User: The target is a (2Fe-2S) ferredoxin domain-containing protein from Marinilabiliaceae.

Target sequence: MQKEIEVKICCGTNCYITGGSGLHLIKNHLPEDIIDSINIKGVLCQDVCTDMCRSQKPPIAWINNEMITQASINKLKSKILEQVNFE

Starting minibinder: SISEIIKYLEKVLNRIDKEKGIDEEDKEMHMLHLMELILEIKKIKKKGKKLSKEFKKNAKKFFRILKDEMKEIGFDLSEEYIEFKRLVDNAN

Structure prediction before any mutation:
């Protein structure tokens, strides 16, 4: 029984222009047998990257509510596979 | 004007939404990003502010990326990008 993994992608403009525009394609980089357990959704900008004192580095994503900064296909893939392998 | 930019972006959003010949998951994600840009511009207008030079630069970069990404999935926004740049450059 596979656990459902929620991938949230920040849809803020700053995330889009800093490399976030293709993160929703993460399913193309995952093994076919886990794709059905992956739920990808866009979320409104949470303003985590616009605060100069506490700035998180865009693009921003969340995997099961764990924040991923400087999100990339490689980071998302590694984190997802890590969680799928837990039983 | 800011209102003209908002109306134009909403027109682009609607045109993308009506397109049935492209991958729906890609379409939906790019539309969400465009909706977020529209909301940002509406927020600036509501505060009575003008678009900053930095915001104009970022908005044009946004649309260029949108144009390039949508072309990869079969939807041409080249003319819309030219018109968007004109509207942004003339906004004050």
């Amino acid at each position: 029984m596979q656990k459902e993994i929620e991938v949230k992608i920040c849809c803020g403009t700053n995330c889009y222009i800093t490399g976030g525009s293709g993160l929703h394609l993460i399913k193309n980089h995952l093994p076919e047998d886990i794709i059905d357990s992956i739920n990808i959704k866009g979320v409104l900008c949470q303003d985590v990257c616009t605060d100069m004192c506490r700035s998180q580095k865009p693009p921003i994503a969340w995997i099961n509510n764990e924040m991923i900064t400087q999100a990339s296909i490689n980071k998302l893939k590694s984190k997802i596979l890590e969680q799928v392998n837990f039983e | 004007s800011i209102s003209e930019i908002i109306k134009y972006l909403e027109k682009v959003l609607n045109r993308i939404d009506k397109e049935k010949g492209i991958d729906e998951e890609d379409k939906e994600m790019h539309m969400l990003h465009l909706m977020e840009l529209i909301l940002e511009i509406k927020k600036i207008k509501k505060k009575g502010k003008k678009l900053s030079k930095e915001f104009k630069k970022n908005a044009k970069k946004f649309f260029r990326i949108l144009k390039d990404e949508m072309k990869e999935i079969g939807f041409d926004l080249s003319e819309e990008y030219i018109e968007f740049k004109r509207l942004v450059d003339n906004a004050n």

All structures and outcomes here come from comparing computed models, not from measurements.

What does E25Y do to the binder in the first step?

Advisor: Predicted affinity stays about the same. E25, in the binder's second helix, only grazes the target's H24 and K27. Tyrosine rests against H24 and I40 and hydrogen bonds to the H24 backbone, but these contacts bring no clear benefit. The starting design remains the current lead.

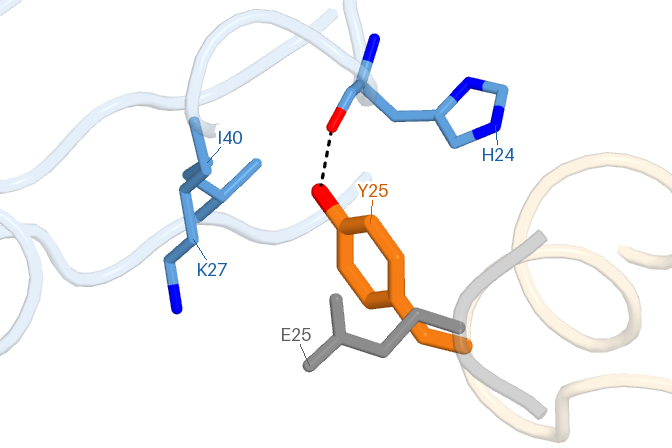
E25Y beside target H24, K27 and I40, with the old side chain gray, the new one orange and target residues blue. Dashes in these pictures mark polar contacts in a single prediction; a bond that most other predictions lack is treated as absent in the text.

User: What about H33F+E36G?

Advisor: Predicted affinity falls, and the pair is dropped. In the second helix, H33 lies against target C11 and Y16 and hydrogen bonds to the C11 backbone, while E36 touches C11 and G12. The mutant cannot be placed reliably on the target, so its contacts are unknown, and either mutation could be responsible.

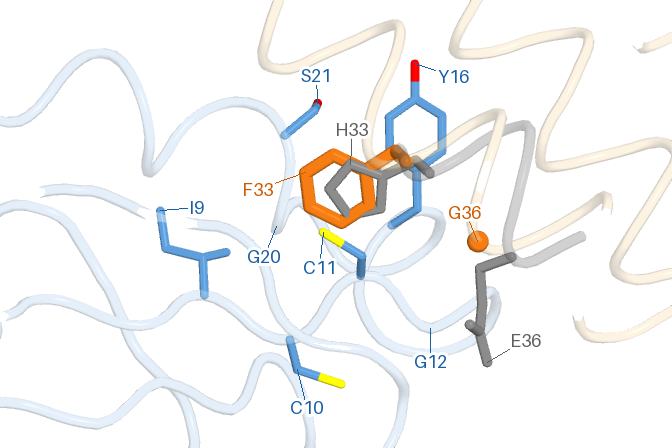
H33F+E36G near target C11, G12 and Y16.

User: And K49G+E69T?

Advisor: There is little change in predicted affinity, so neither is kept. Binder position 49 is in a loop and makes no lasting target contact with either residue. In the third helix, E69 hydrogen bonds to target S21, whereas the shorter threonine just brushes S21 and Y16. That bond seems dispensable in this design.

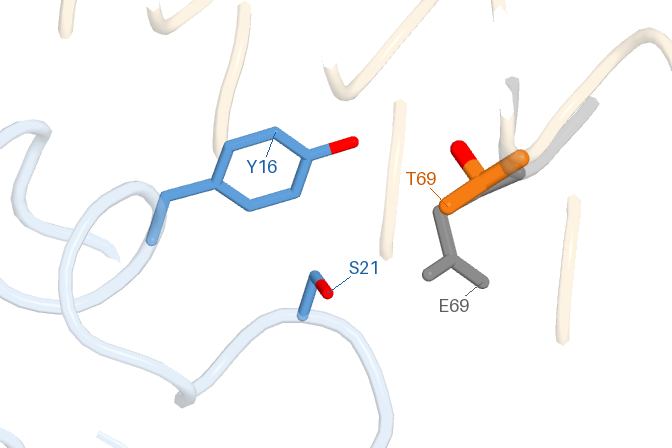
E69T with target Y16 and S21.

User: How does H33A+F62M+E69R fare?

Advisor: Predicted affinity rises, making this the current lead. A33 gives up histidine's contacts with target C11 but still touches Y16. In the third helix, flexible M62 keeps phenylalanine's contacts with T13 and Y16 and adds I17, while R69 preserves the hydrogen bond to S21. Binder M29 also gains target I9, and binder L32 gains G42. Less bulk may let the helices settle more snugly, though no single mutation can be credited.

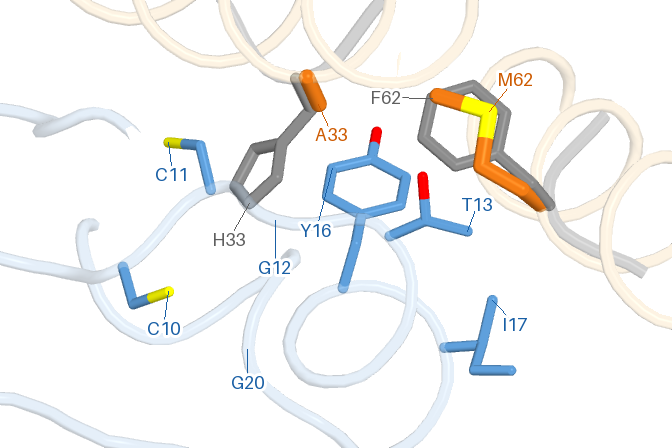
F62M and H33A around target C11, T13, Y16 and I17.

User: What happens with D26Y+E36F?

Advisor: The pair lowers predicted affinity and is discarded. Both sites are in the second helix. Y26 leans on target H24 and L25 but loses aspartate's hydrogen bond to H24. E36 now bonds to the target's C45 backbone and touches G12, L44 and C45; phenylalanine keeps the packing but cannot make the bond. Either lost polar contact could matter.

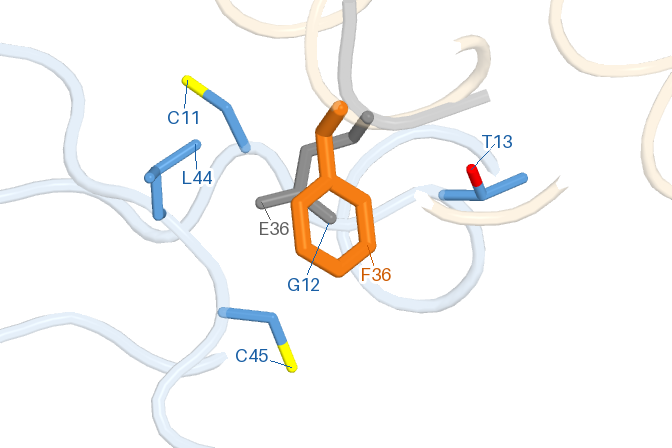
E36F beside target G12, L44 and C45.

User: And D26Y+E36K?

Advisor: Predicted affinity falls here too, leaving the current lead in place. This time Y26 does hydrogen bond to target H24, and binder E25 picks up I40. K36, however, touches only L44, losing G12 and C45. Lysine may suit this loop poorly, but D26Y is in both pairs and could explain both declines.

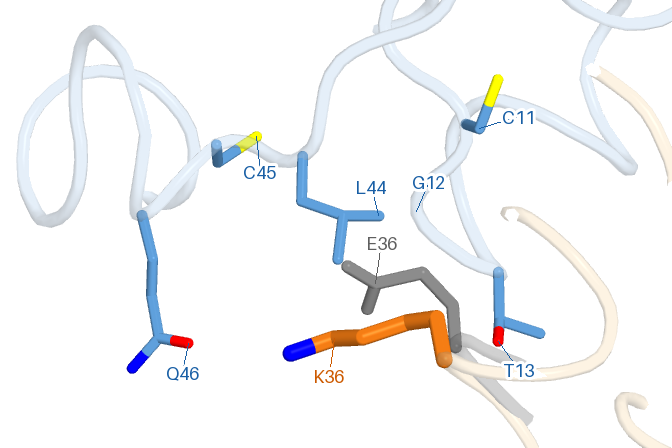
E36K with target G12, L44 and C45.

User: What does M29F do?

Advisor: It raises predicted affinity and is carried forward. M29, in the second helix, sits against target I9, C11, H24 and G42. Phenylalanine keeps all of these and reaches S21 as well. Its broad, rigid ring probably fills this partly hydrophobic patch more completely than methionine's slender chain.

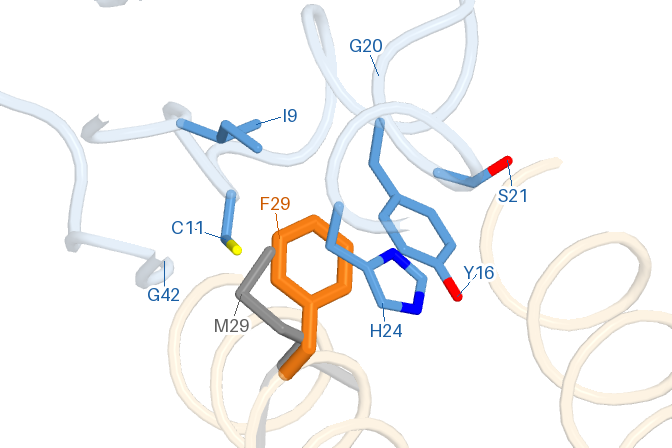
M29F among target I9, C11, S21, H24 and G42.

User: How about E36N?

Advisor: Predicted affinity rises, and N36 joins the current lead. Like glutamate, asparagine touches target C11, G12 and L44 and hydrogen bonds to the C45 backbone, although it no longer packs against C45. The contacts alone don't explain the gain. A shorter, neutral side chain may make the same bond with less cost for burying charge or losing flexibility.

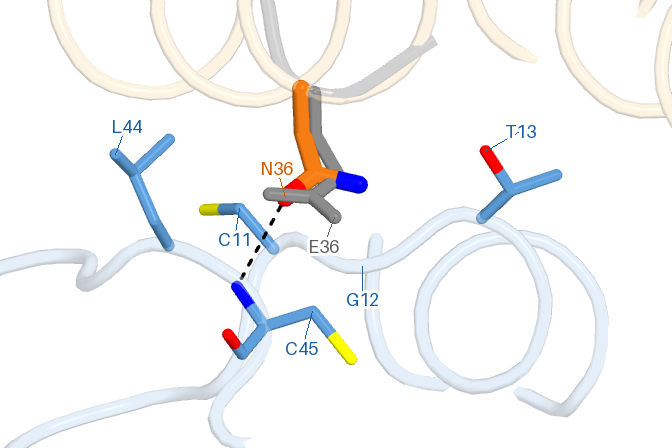
E36N beside target C11, G12, L44 and C45.

User: What is the effect of R69L?

Advisor: A fall in predicted affinity, so arginine stays. Leucine still touches target S21 but cannot hydrogen bond to it, and a new contact between binder L66 and target Y16 doesn't compensate. The missing bond may contribute, but E69T lost it without clear cost in an earlier design, so arginine's reach or charge may also matter.

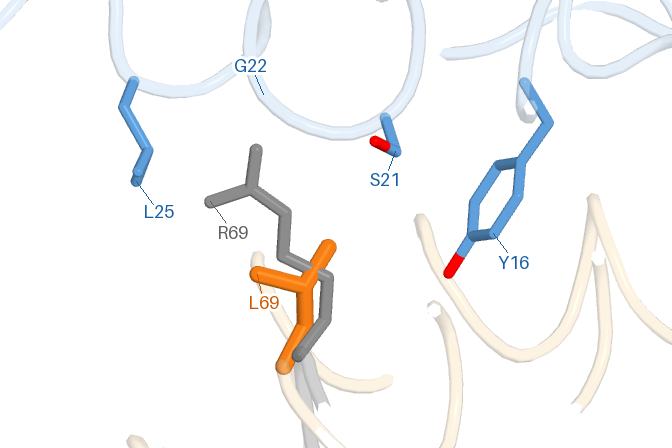
R69L near target Y16 and S21.

User: And L32V+L39R?

Advisor: Together they raise predicted affinity and give the new current lead. Both are in the second helix. The smaller V32 keeps leucine's contacts with target C11, G42, V43 and L44. R39 still lies along L44 and adds a hydrogen bond to the C45 backbone, which leucine's side chain cannot offer. Binder D23 and D26 also form salt bridges with target K27. The added polar contacts plausibly help, but the two mutations' shares are unknown.

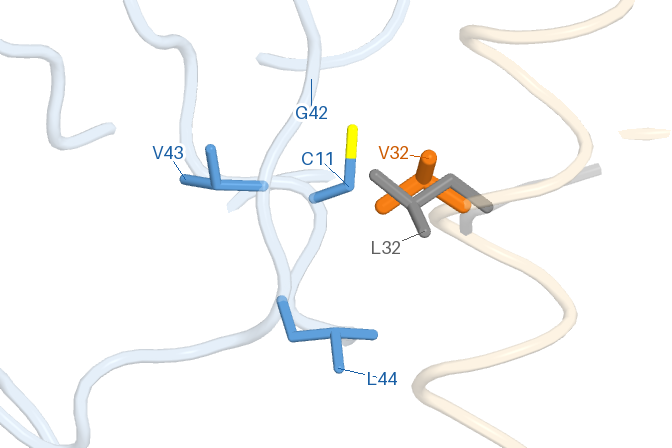
L32V against target C11, G42, V43 and L44.

User: What about S3A?

Advisor: Predicted affinity is essentially unchanged, and S3 stays. This position is in the binder's first helix, where neither serine nor alanine makes steady contact with the target.

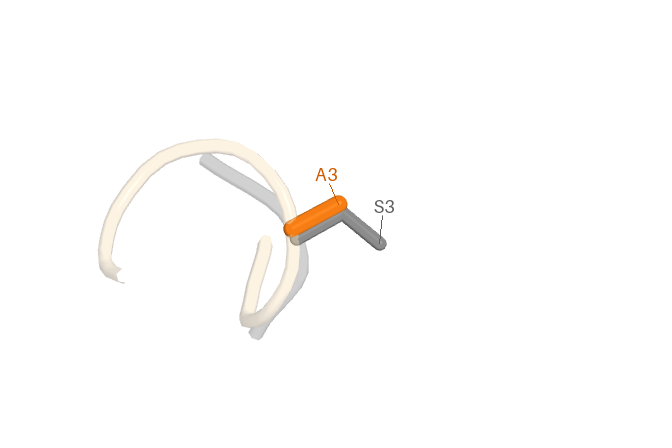
S3A, with no target residue close enough to draw.

User: How does M62F+R69E turn out?

Advisor: Predicted affinity falls, so the current lead keeps M62 and R69. These mutations restore the starting residues. F62 touches target T13 and Y16 but loses I17, while E69 still hydrogen bonds to S21. Elsewhere, binder A33 gains target C11 and binder V32 loses L44. This suggests that at least one of M62 and R69 is useful, and that bonding to S21 is not sufficient.

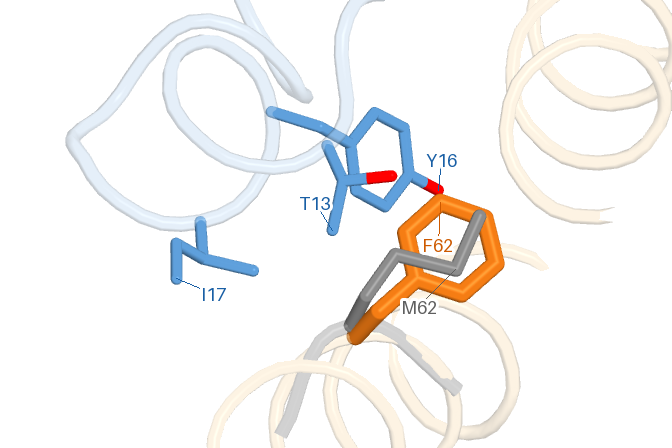
M62F with target T13, Y16 and I17.

User: And K67M?

Advisor: It leaves predicted affinity about level and is not adopted. Although position 67 is in the third helix, which does meet the target, neither lysine nor methionine makes a lasting contact from there.

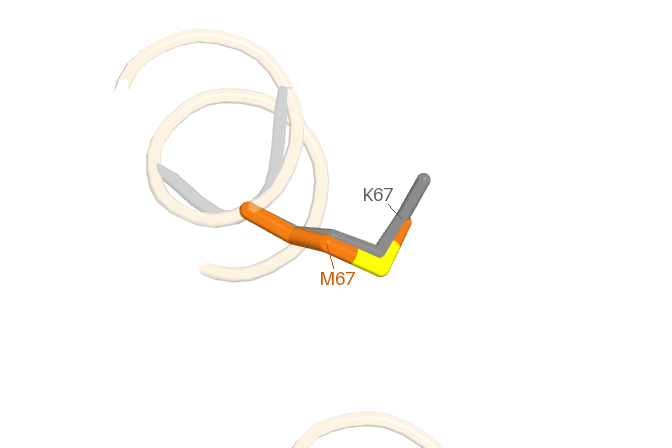
K67M, with no target residue near enough to show.

User: What does K11M do?

Advisor: Predicted affinity holds steady, and lysine is retained. Binder position 11 is in the first helix and engages the target with neither residue, so methionine's hydrophobic chain has no evident partner there.

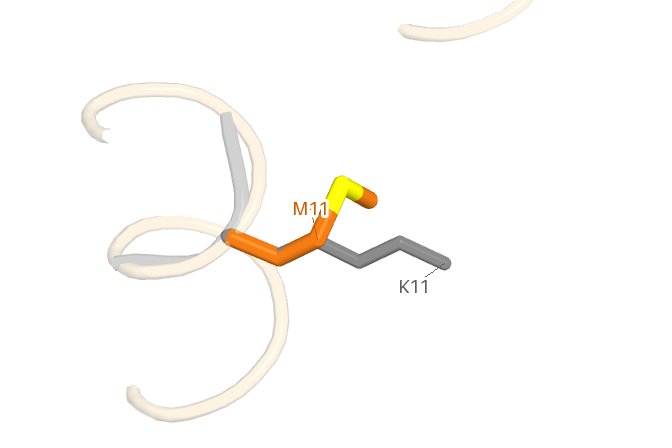
K11M, with no target residue within drawing range.

User: What comes of F29L+A33V+L37F?

Advisor: Predicted affinity falls sharply, and all three are discarded. Along the second helix, L29 loses target I9 and S21, V33 touches C11 as well as Y16, and position 37 only grazes T13 with either residue. Binder D23 and D26 lose their salt bridges to K27, and D26 its bond to H24, although binder E25 gains I40 and binder H30 gains H24. Less bulk at 29 and more at 33 may shift the helix, but no one mutation can be blamed.

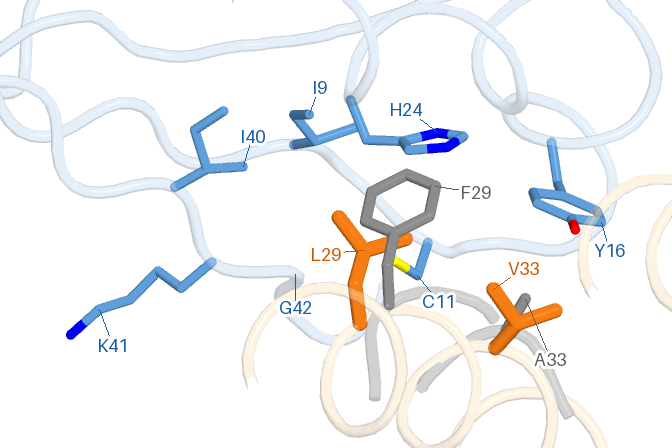
F29L and A33V near target I9, C11, Y16, H24 and G42.

User: How about K61E?

Advisor: Predicted affinity barely moves, so K61 stays. Lysine and glutamate at this third-helix position both rest on target I17. The contact probably uses the hydrocarbon stretch they share, leaving the charge unimportant.

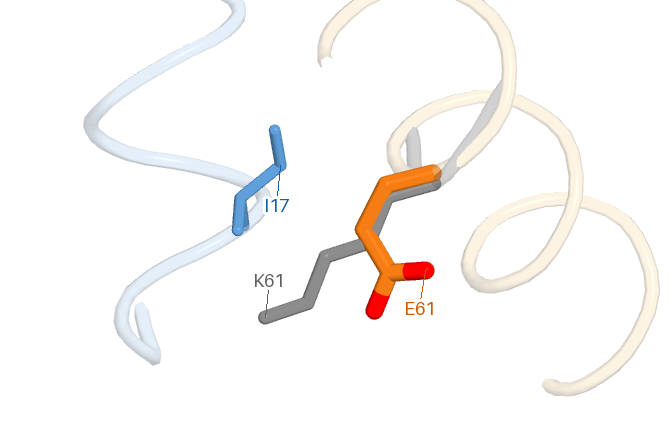
K61E beside target I17.

User: And E25K+F29L?

Advisor: This lowers predicted affinity and is set aside. In the current lead, E25 forms a salt bridge with target K27; lysine carries the same charge as K27 and makes no steady contact. L29 keeps I9, C11, S21 and H24 but loses G42. Binder D23 also loses its bridge to K27, and D26 its bond to H24. Charge repulsion, the missing ring or both could be the cause.

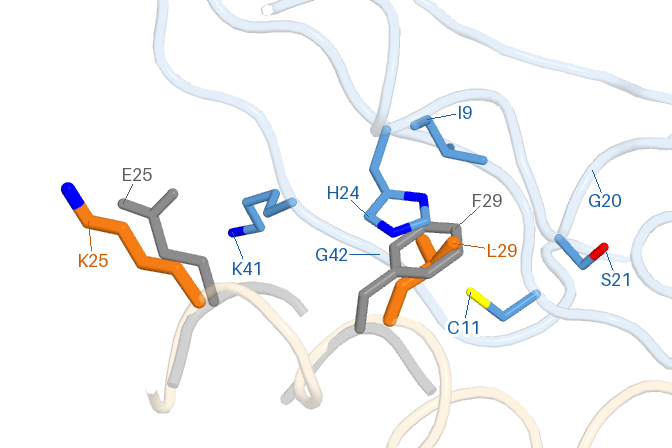
F29L and E25K, with target I9, C11, S21, H24 and G42.

User: What does E25Q do?

Advisor: Predicted affinity is much the same, and E25 is retained. Glutamine exchanges the salt bridge with target K27 for a hydrogen bond to the I40 backbone. Either the new bond compensates or that bridge contributes little.

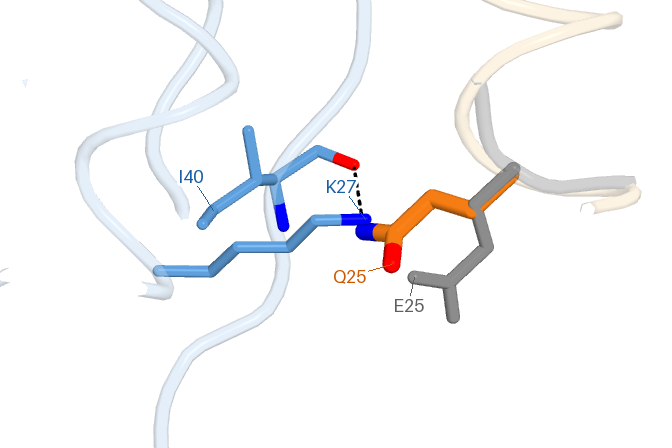
E25Q with target K27 and I40.

User: Which design is best overall, and what does this target want from a binder?

Advisor: The best is the current lead, carrying M29F+L32V+H33A+E36N+L39R+F62M+E69R. Its predicted affinity is far above the start's, and its interface is modelled with confidence.

Final sequence: SISEIIKYLEKVLNRIDKEKGIDEEDKEFHMVALMNLIREIKKIKKKGKKLSKEFKKNAKKMFRILKDRMKEIGFDLSEEYIEFKRLVDNAN

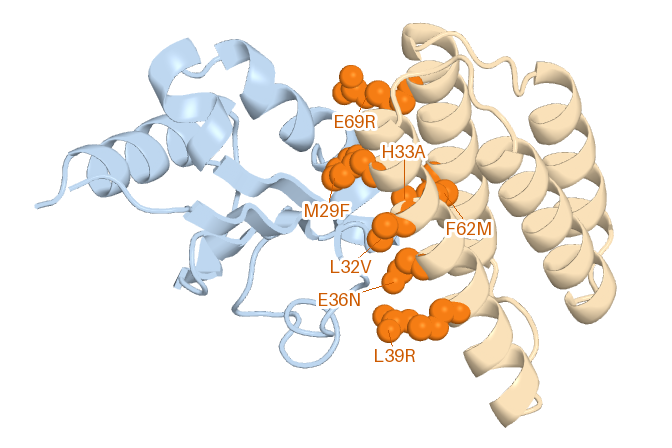
The whole final complex, with the target pale blue, the binder pale orange and side chains that differ from the start as orange spheres.

The predictions favor an interface built on the binder's second and third helices. The clearest preferences, each shown by a lone mutation, are phenylalanine over methionine at 29, against target I9, C11, S21, H24 and G42; asparagine over glutamate at 36, bonded to the C45 backbone; and arginine over leucine at 69, beside S21.

Support for compact V32 and A33, for R39 reaching the C45 backbone, and for flexible M62 across target T13, Y16 and I17 comes only from combinations. Acidic binder residues D23, E25 and D26 pair with target K27, though 25 tolerates glutamine. Binder H30 and E40 hydrogen bond to target Y16 and T13, and binder N58 and I65 rest on I17, but these were never varied.

The predictions argue against leucine at 69 and, less firmly because they came with other mutations, larger residues at 33, leucine at 29, tyrosine at 26, lysine at 25, and glycine, phenylalanine or lysine at 36. The changes tried away from the interface, at 3, 11, 49 and 67, offer no clear predicted gain.